Student: The target is a MarR family transcriptional regulator from Thermodesulfobacteriota, or possibly one domain of it: MNERMNKLGAIILRVFNMAVQNEKKPRNFGISELLYPSEIHMVMLVGDNPGAHLSELARRAGITRGAVSQVVNKLEKKNLICKDYGPKNNLRMVPVLTEKGKAAYLAHEKYHEEINIDIYAYVREMSEDDFGVVYAFLRKIEKMGEKLK

The starting design is a 94-residue minibinder: SDDDDDDVKLFFFLTYIMLSYVAHSRRSGRKPDDEDADILIKVFKGFLKEFNKEQKKILRKKAIKFNELKKEKGFEEAMKEFIKDLKELLKELD

A model of the two together, with the target as the first chain:
Amino acid sequence: MNERMNKLGAIILRVFNMAVQNEKKPRNFGISELLYPSEIHMVMLVGDNPGAHLSELARRAGITRGAVSQVVNKLEKKNLICKDYGPKNNLRMVPVLTEKGKAAYLAHEKYHEEINIDIYAYVREMSEDDFGVVYAFLRKIEKMGEKLK
Amino acid sequence: SDDDDDDVKLFFFLTYIMLSYVAHSRRSGRKPDDEDADILIKVFKGFLKEFNKEQKKILRKKAIKFNELKKEKGFEEAMKEFIKDLKELLKELD
């Protein structure tokens, strides 16, 4: 393994470990409850897809219906989501944001806007050559699953 | 291909696996398992410094198996089998 791959590998391992630990840390999003990243992600998914049943949310998130149901149940206990069973075709439940859930949704959007401003400026100031190198590197990671023979 | 190097492809594949593991954990609401994360770290470290050619060949075969299983049964099942295969690979280092 060459020296450049070892240097990149060391940074990738540190980033991976930090990302794993961050998934285990609940955060405040302008409400009284602390939310894990997976919980706020589900709040955003429900808010972005009004009227979607659990099966539709699962398809959009790329996970099982059971996994969606488990997170929705946690959010219901935190009063961020309520369950709308609708009229007589009641075999399909629709999760809906409560007022507290809407507040969490808006706080998370604001948080992303503030962080993204710095990232957008950094990327905007990159030369075309530097941007091209970074982009190509990330594309190789993205596509690697099907290129091994 | 002139650019084909099995080490380079495995480097990007393992990076893809680690990123996808965290992204899937976030989407699914399942917190990362400490043992699974440690296995991924040990394999990547082993790949960078300790694996010989035969061990890398086994890893490549398991990576191909992961891609096929993901298409058939989805990411969660493919990852469970991949981590199982990686645990077996690490035992052979001891």
């Amino acid at each position: 393994m060459n020296e450049r791959m070892n240097k990149l590998g060391a940074i990738i391992l540190r980033v991976f470990n930090m990302a794993v630990q961050n998934e285990k840390k609940p955060r405040n999003f302008g409400i009284s409850e602390l939310l894990y990243p997976s919980e706020i992600h589900m709040v955003m998914l429900v808010g972005d897809n009004p009227g979607a049943h659990l099966s539709e949310l699962a398809r959009r998130a790329g996970i099982t219906r059971g996994a969606v149901s488990q997170v929705v149940n946690k959010l219901e206990k935190k009063n961020l989501i309520c369950k709308d069973y609708g009229p007589k075709n009641n075999l399909r439940m629709v999760p809906v944001l409560t007022e507290k859930g809407k507040a969490a949704y808006l706080a998370h959007e604001k948080y992303h806007e503030e962080i993204n401003i710095d990232i957008y400026a950094y990327v905007r100031e990159m030369s075309e050559d530097d941007f091209g190198v970074v982009y190509a590197f990330l594309r190789k990671i993205e596509k690697m699953g099907e290129k091994l023979k | 291909s002139d650019d084909d190097d099995d080490d380079v492809k495995l480097f990007f594949f393992l990076t893809y696996i680690m990123l996808s593991y965290v992204a899937h954990s976030r989407r699914s609401g399942r917190k990362p398992d400490d043992e699974d994360a440690d296995i991924l770290i040990k394999v990547f470290k082993g790949f960078l410094k300790e694996f010989n050619k035969e061990q890398k060949k086994i890893l490549r075969k398991k990576a191909i198996k992961f891609n096929e299983l993901k298409k058939e049964k989805g990411f969660e099942e493919a990852m469970k089998e991949f981590i199982k295969d990686l645990k077996e690979l690490l035992k052979e280092l001891d």

Where do they meet?

Tutor: Mostly along the target's helices. The binder covers a largely nonpolar stretch from M5 to V20, another from F137 to L148, and a more polar patch around E23, K24 and H41. All structures and effects here come from computation, with nothing measured in an experiment.

Student: Each trial alters the parent, the best design so far. Binder R26, in helix 1, lies against target E23, P37 and H41 and forms a salt bridge with E23. What does R26I do?

Tutor: It is predicted to be deleterious. Isoleucine still touches E23 and H41 but loses P37 and the salt bridge. A branched, nonpolar side chain may suit this polar patch poorly.

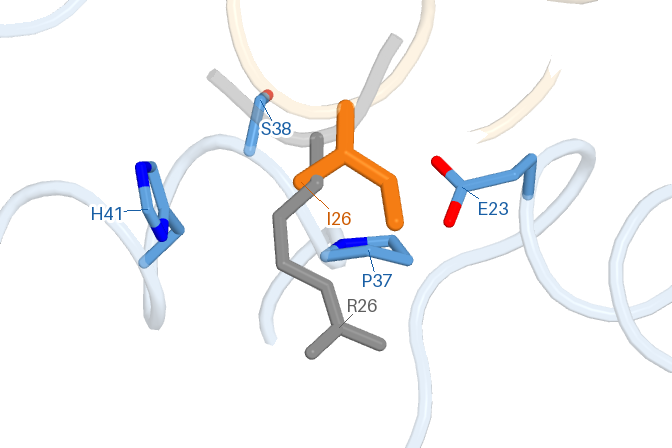
R26I near target E23, P37, S38 and H41, with the old side chain gray, the new one orange and target residues blue. Each close-up shows one of several predicted models, with close polar atoms joined by dashes; a bond that most other predictions lack is treated as absent in the text.

Student: And R26E, reversing the charge of that same arginine?

Tutor: That is predicted to be neutral. Glutamate touches target E23 and P37, despite sharing E23's charge. The salt bridge therefore seems dispensable, and a flexible, polar side chain may be what matters.

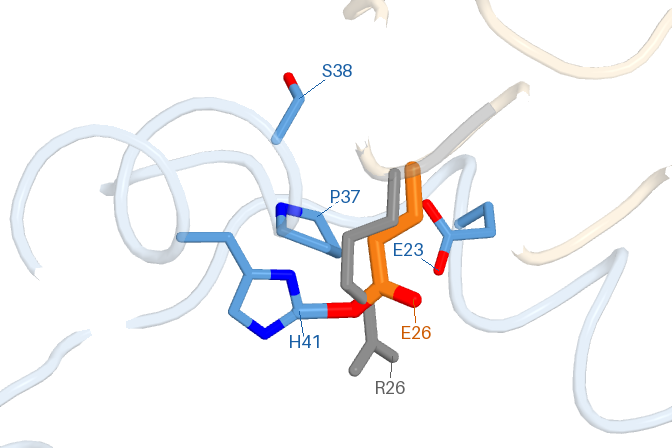
R26E beside target E23, P37, S38 and H41.

Student: Binder F12, in helix 1, rests on target F137, K140, I141 and M144. What about F12L?

Tutor: The substitution is predicted to be beneficial and enters the parent. Leucine keeps all those partners, and binder N67 gains a hydrogen bond to the backbone of target M144. The smaller side chain may let the helices settle together more comfortably.

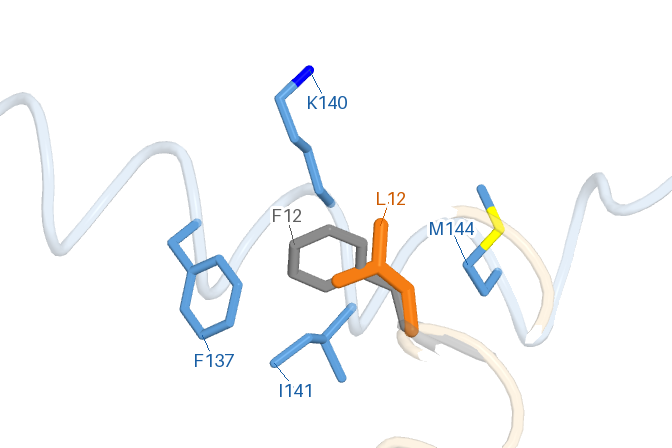
F12L among target F137, K140, I141 and M144.

Student: What if N67, which makes that bond from helix 3, is replaced through N67T?

Tutor: The predicted effect is neutral, so asparagine stays. Threonine only grazes the target, and both the M144 bond and one from binder K70 to the backbone of target G145 disappear. Neither appears essential.

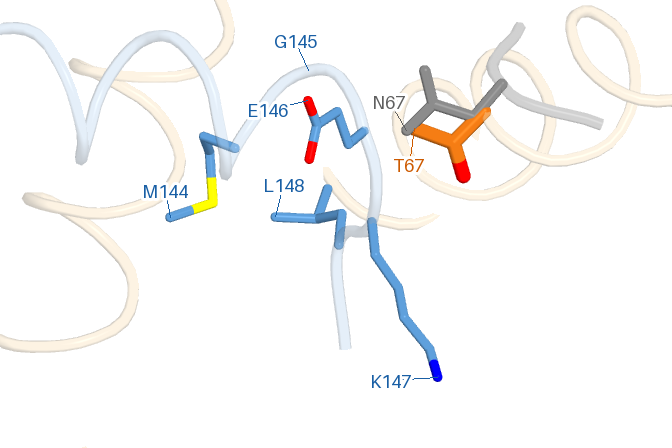
N67T alongside target M144 through L148.

Student: Back at binder L12, against target F137, K140, I141 and M144, how does L12K fare?

Tutor: It is predicted to be strongly deleterious. Lysine retains only M144, and the binder shifts on the target. Burying a charge in this mostly hydrophobic pocket is probably costly.

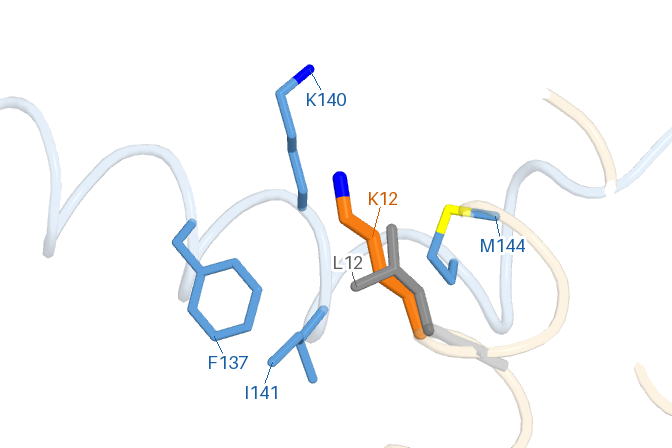
L12K with target F137, K140, I141 and M144.

Student: Binder V22, in helix 1, contacts target F16, A19 and E23, while N67 bonds to the backbone of target M144. What happens with V22R plus N67V?

Tutor: Together they are predicted to be strongly deleterious, and no reliable bound arrangement emerges. Arginine may crowd valine's space, but the two effects cannot be separated.

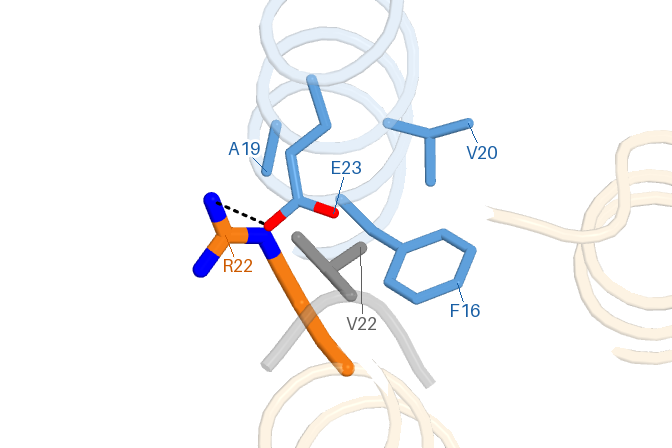
V22R near target F16, A19, V20 and E23.

Student: Binder T15, in helix 1, touches target I12 and I141, and binder F44, in helix 2, covers target G9, I12 and L13. What about T15V with F44V?

Tutor: This pair is predicted to be deleterious. V15 keeps threonine's partners, whereas V44 reaches only L13. Losing the ring that covers the tiny G9 is a plausible cause, though neither substitution appears alone.

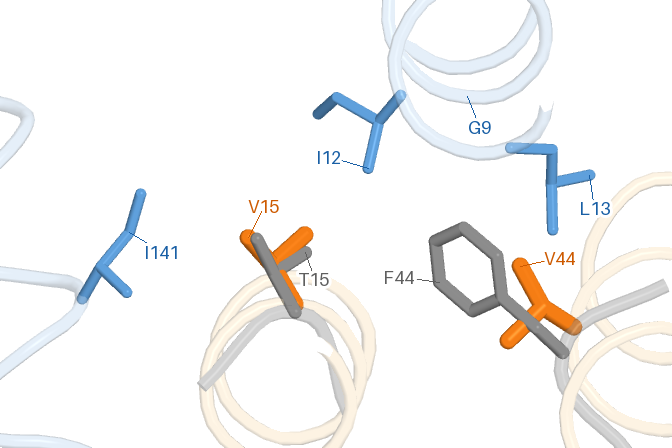
T15V and F44V with target G9, I12, L13 and I141.

Student: Binder M18, in helix 1, meets target F16, and binder A63, in helix 3, just brushes target L148. How do M18V and A63W do together?

Tutor: They are predicted to be neutral and are not kept. Valine still meets F16. Tryptophan lies against target M144 and L148 and bonds to the M144 backbone. However, binder K9 loses both residues and binder F13 loses L148, so gains and losses may cancel.

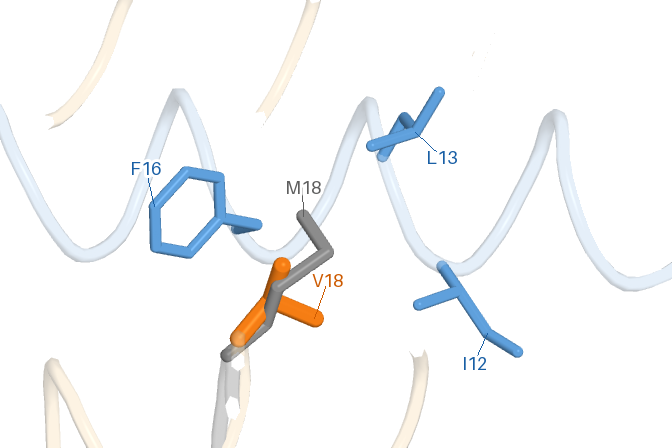
M18V next to target I12, L13 and F16.

Student: Binder D7, early in helix 1, hardly reaches target M5. What does D7W do?

Tutor: It is predicted to be strongly deleterious, leaving no trustworthy model of the complex. Aspartate's faint contact does not explain this.

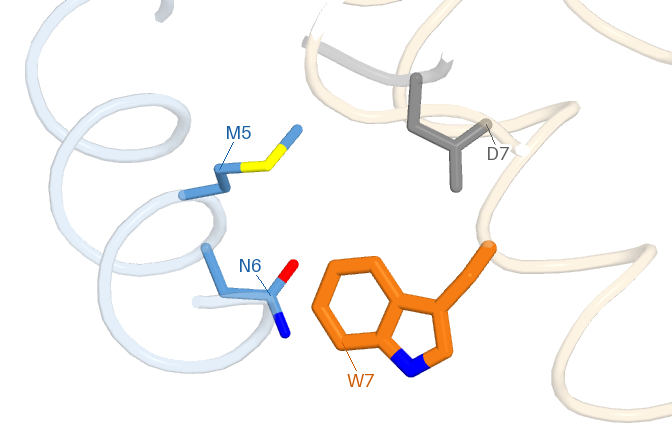
D7W, overlaid on the parent's pose, near target M5 and N6.

Student: Binder R26 still has its salt bridge to target E23 and its contacts with P37 and H41. What about R26F?

Tutor: Phenylalanine is predicted to be strongly deleterious. It touches the same residues without the salt bridge, and binder V22 loses target E23 while binder I64 loses target L148. Taken with isoleucine and glutamate, this suggests that the position prefers polarity, of either charge.

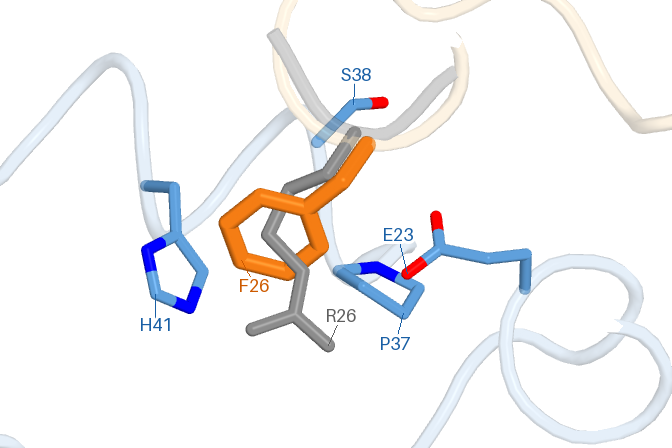
R26F beside target E23, P37, S38 and H41.

Student: Binder F13, in helix 1, leans on target M144 and L148. How does F13I compare?

Tutor: The prediction is that it is deleterious. Isoleucine keeps both partners, but contacts elsewhere rearrange, with binder T15 losing target I141, for example. The flat ring may support the packing of helix 1 better.

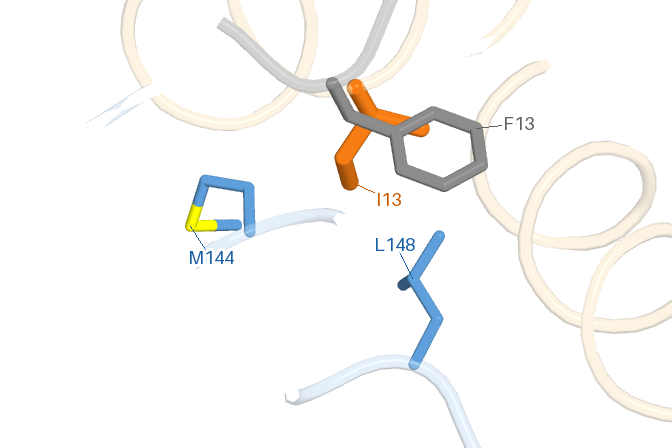
F13I against target M144 and L148.

Student: Binder K70, in helix 3, hydrogen bonds to the backbone of target G145. And K70E?

Tutor: It is predicted to be neutral, so lysine remains. Glutamate makes no lasting contact, and binder N67 loses its bond too. Again these backbone bonds seem to count for little.

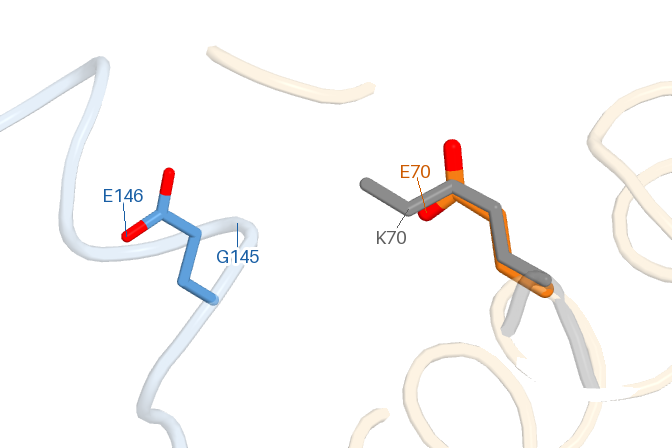
K70E near target G145 and E146.

Student: Binder K9, in helix 1, lies along target M144 and L148. What does K9E bring?

Tutor: It is predicted to be beneficial, and the parent now carries it. Glutamate touches only M144, and binder N67's bond is lost, so contacts do not account for the gain. A negative charge might suit this lysine-rich end of the target.

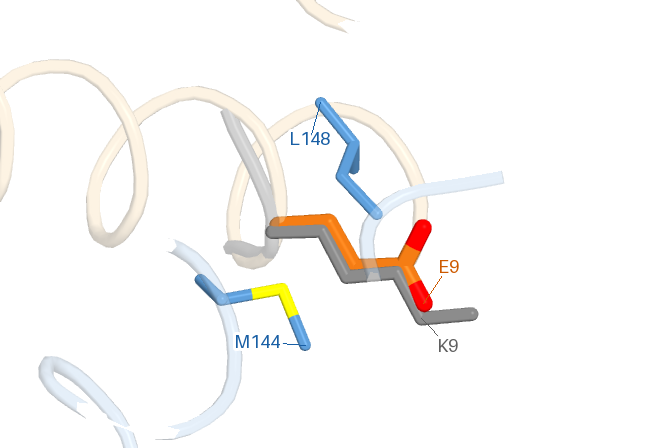
K9E beside target M144 and L148.

Student: Binder R27, in helix 1, touches target H41 and A61 and bonds to the A61 backbone. What about R27E?

Tutor: This reversal is predicted to be deleterious. Glutamate only skims target H41, A61 and I63. It is shorter and cannot donate a hydrogen bond to a backbone carbonyl, which probably explains the loss.

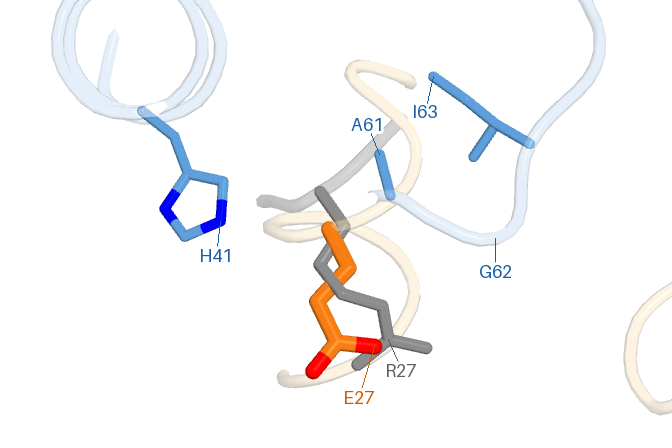
R27E with target H41, A61, G62 and I63.

Student: Binder K31, in a loop, touches target Y36 and sits near the similarly charged target K74. Binder Q55, in helix 3, has no persistent target contact. How do K31L and Q55F fare?

Tutor: The combination is predicted to be beneficial, and both join the parent. Leucine keeps Y36 without the charge repulsion, while F55 stays clear of the target. Binder E9 now reaches target L148, and binder N67 regains its bond. Relieving the repulsion is a reasonable explanation, but neither substitution can be credited alone.

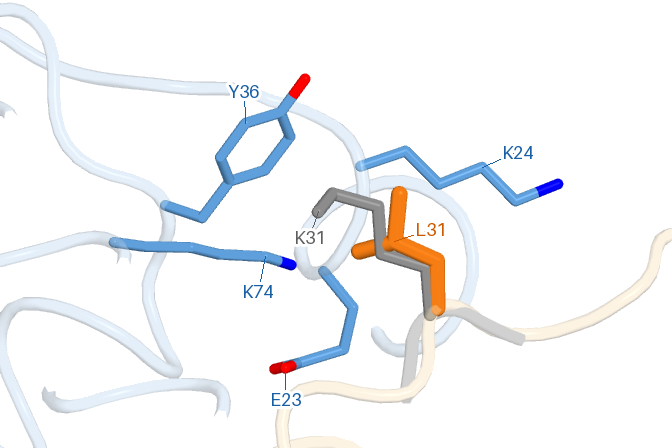
K31L near target E23, K24, Y36 and K74.

Student: What about V22A alone, where the binder's valine meets target F16, A19 and E23?

Tutor: It is predicted to be strongly deleterious. Alanine scarcely reaches any of them, probably leaving a gap. With the earlier arginine pairing, this suggests a space that fits a medium-sized nonpolar side chain.

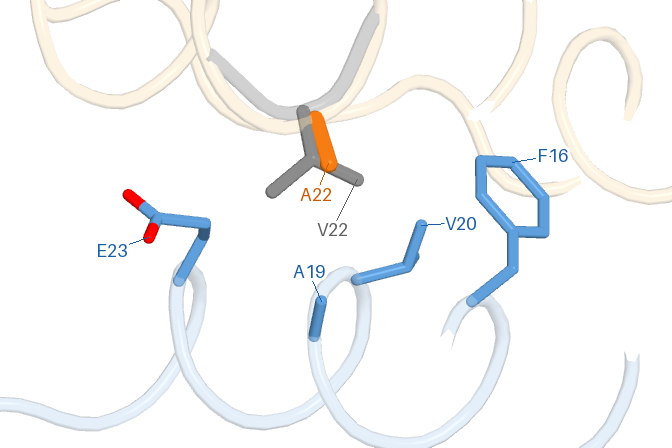
V22A among target F16, A19, V20 and E23.

Student: Binder F11, in helix 1, sits on target M5, L8, G9 and I12. What does F11Y change?

Tutor: It is predicted to be neutral, and phenylalanine stays. Tyrosine touches target M1, M5 and I12 and bonds to the backbones of M5 and G9. Those bonds may merely offset the lost packing against L8 and G9.

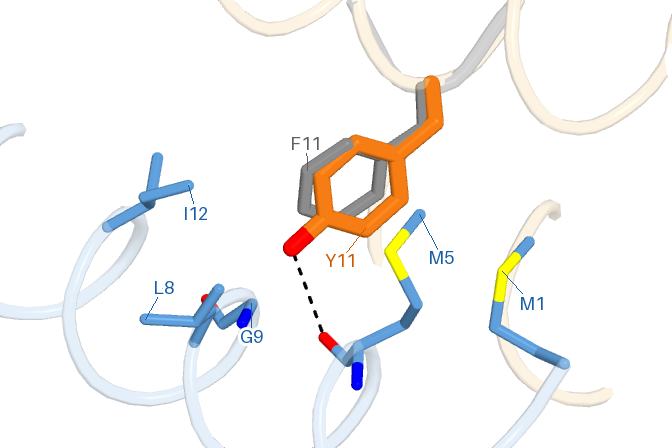
F11Y with target M1, M5, L8, G9 and I12.

Student: Which design comes out best overall?

Tutor: The one carrying K9E, F12L, K31L and Q55F, which is predicted to be far better than the start and has a confidently modelled interface: SDDDDDDVELFLFLTYIMLSYVAHSRRSGRLPDDEDADILIKVFKGFLKEFNKEFKKILRKKAIKFNELKKEKGFEEAMKEFIKDLKELLKELD

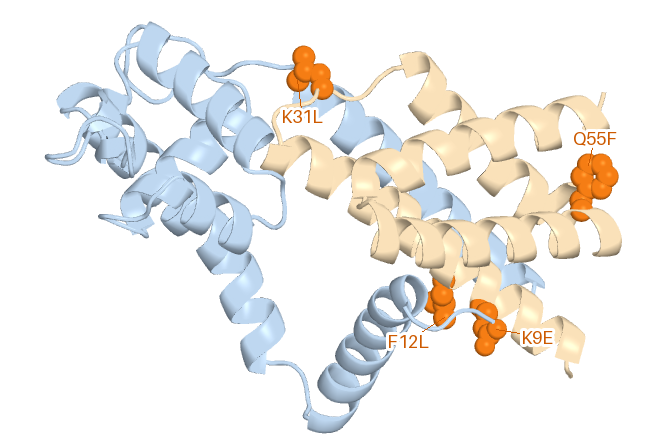
The final complex, with the target pale blue, the binder pale orange and side chains that differ from the start as orange spheres.

Student: So what does this target want from a binder?

Tutor: The predictions favor well-fitted hydrophobic packing, largely from helix 1. That means leucine at binder position 12 against target F137, I141 and M144, phenylalanine at 13 against target M144 and L148, and valine at 22 against target F16 and A19. Either phenylalanine or tyrosine serves at 11, and F44 is probably worth keeping.

Around that core, they favor a flexible polar residue at binder position 26, arginine at 27, glutamate at 9 and, less certainly, leucine at 31. The backbone bonds from binder N67 and K70 look optional. They argue against lysine at 12, shrinking 22, hydrophobic residues at 26, glutamate at 27 and tryptophan at 7.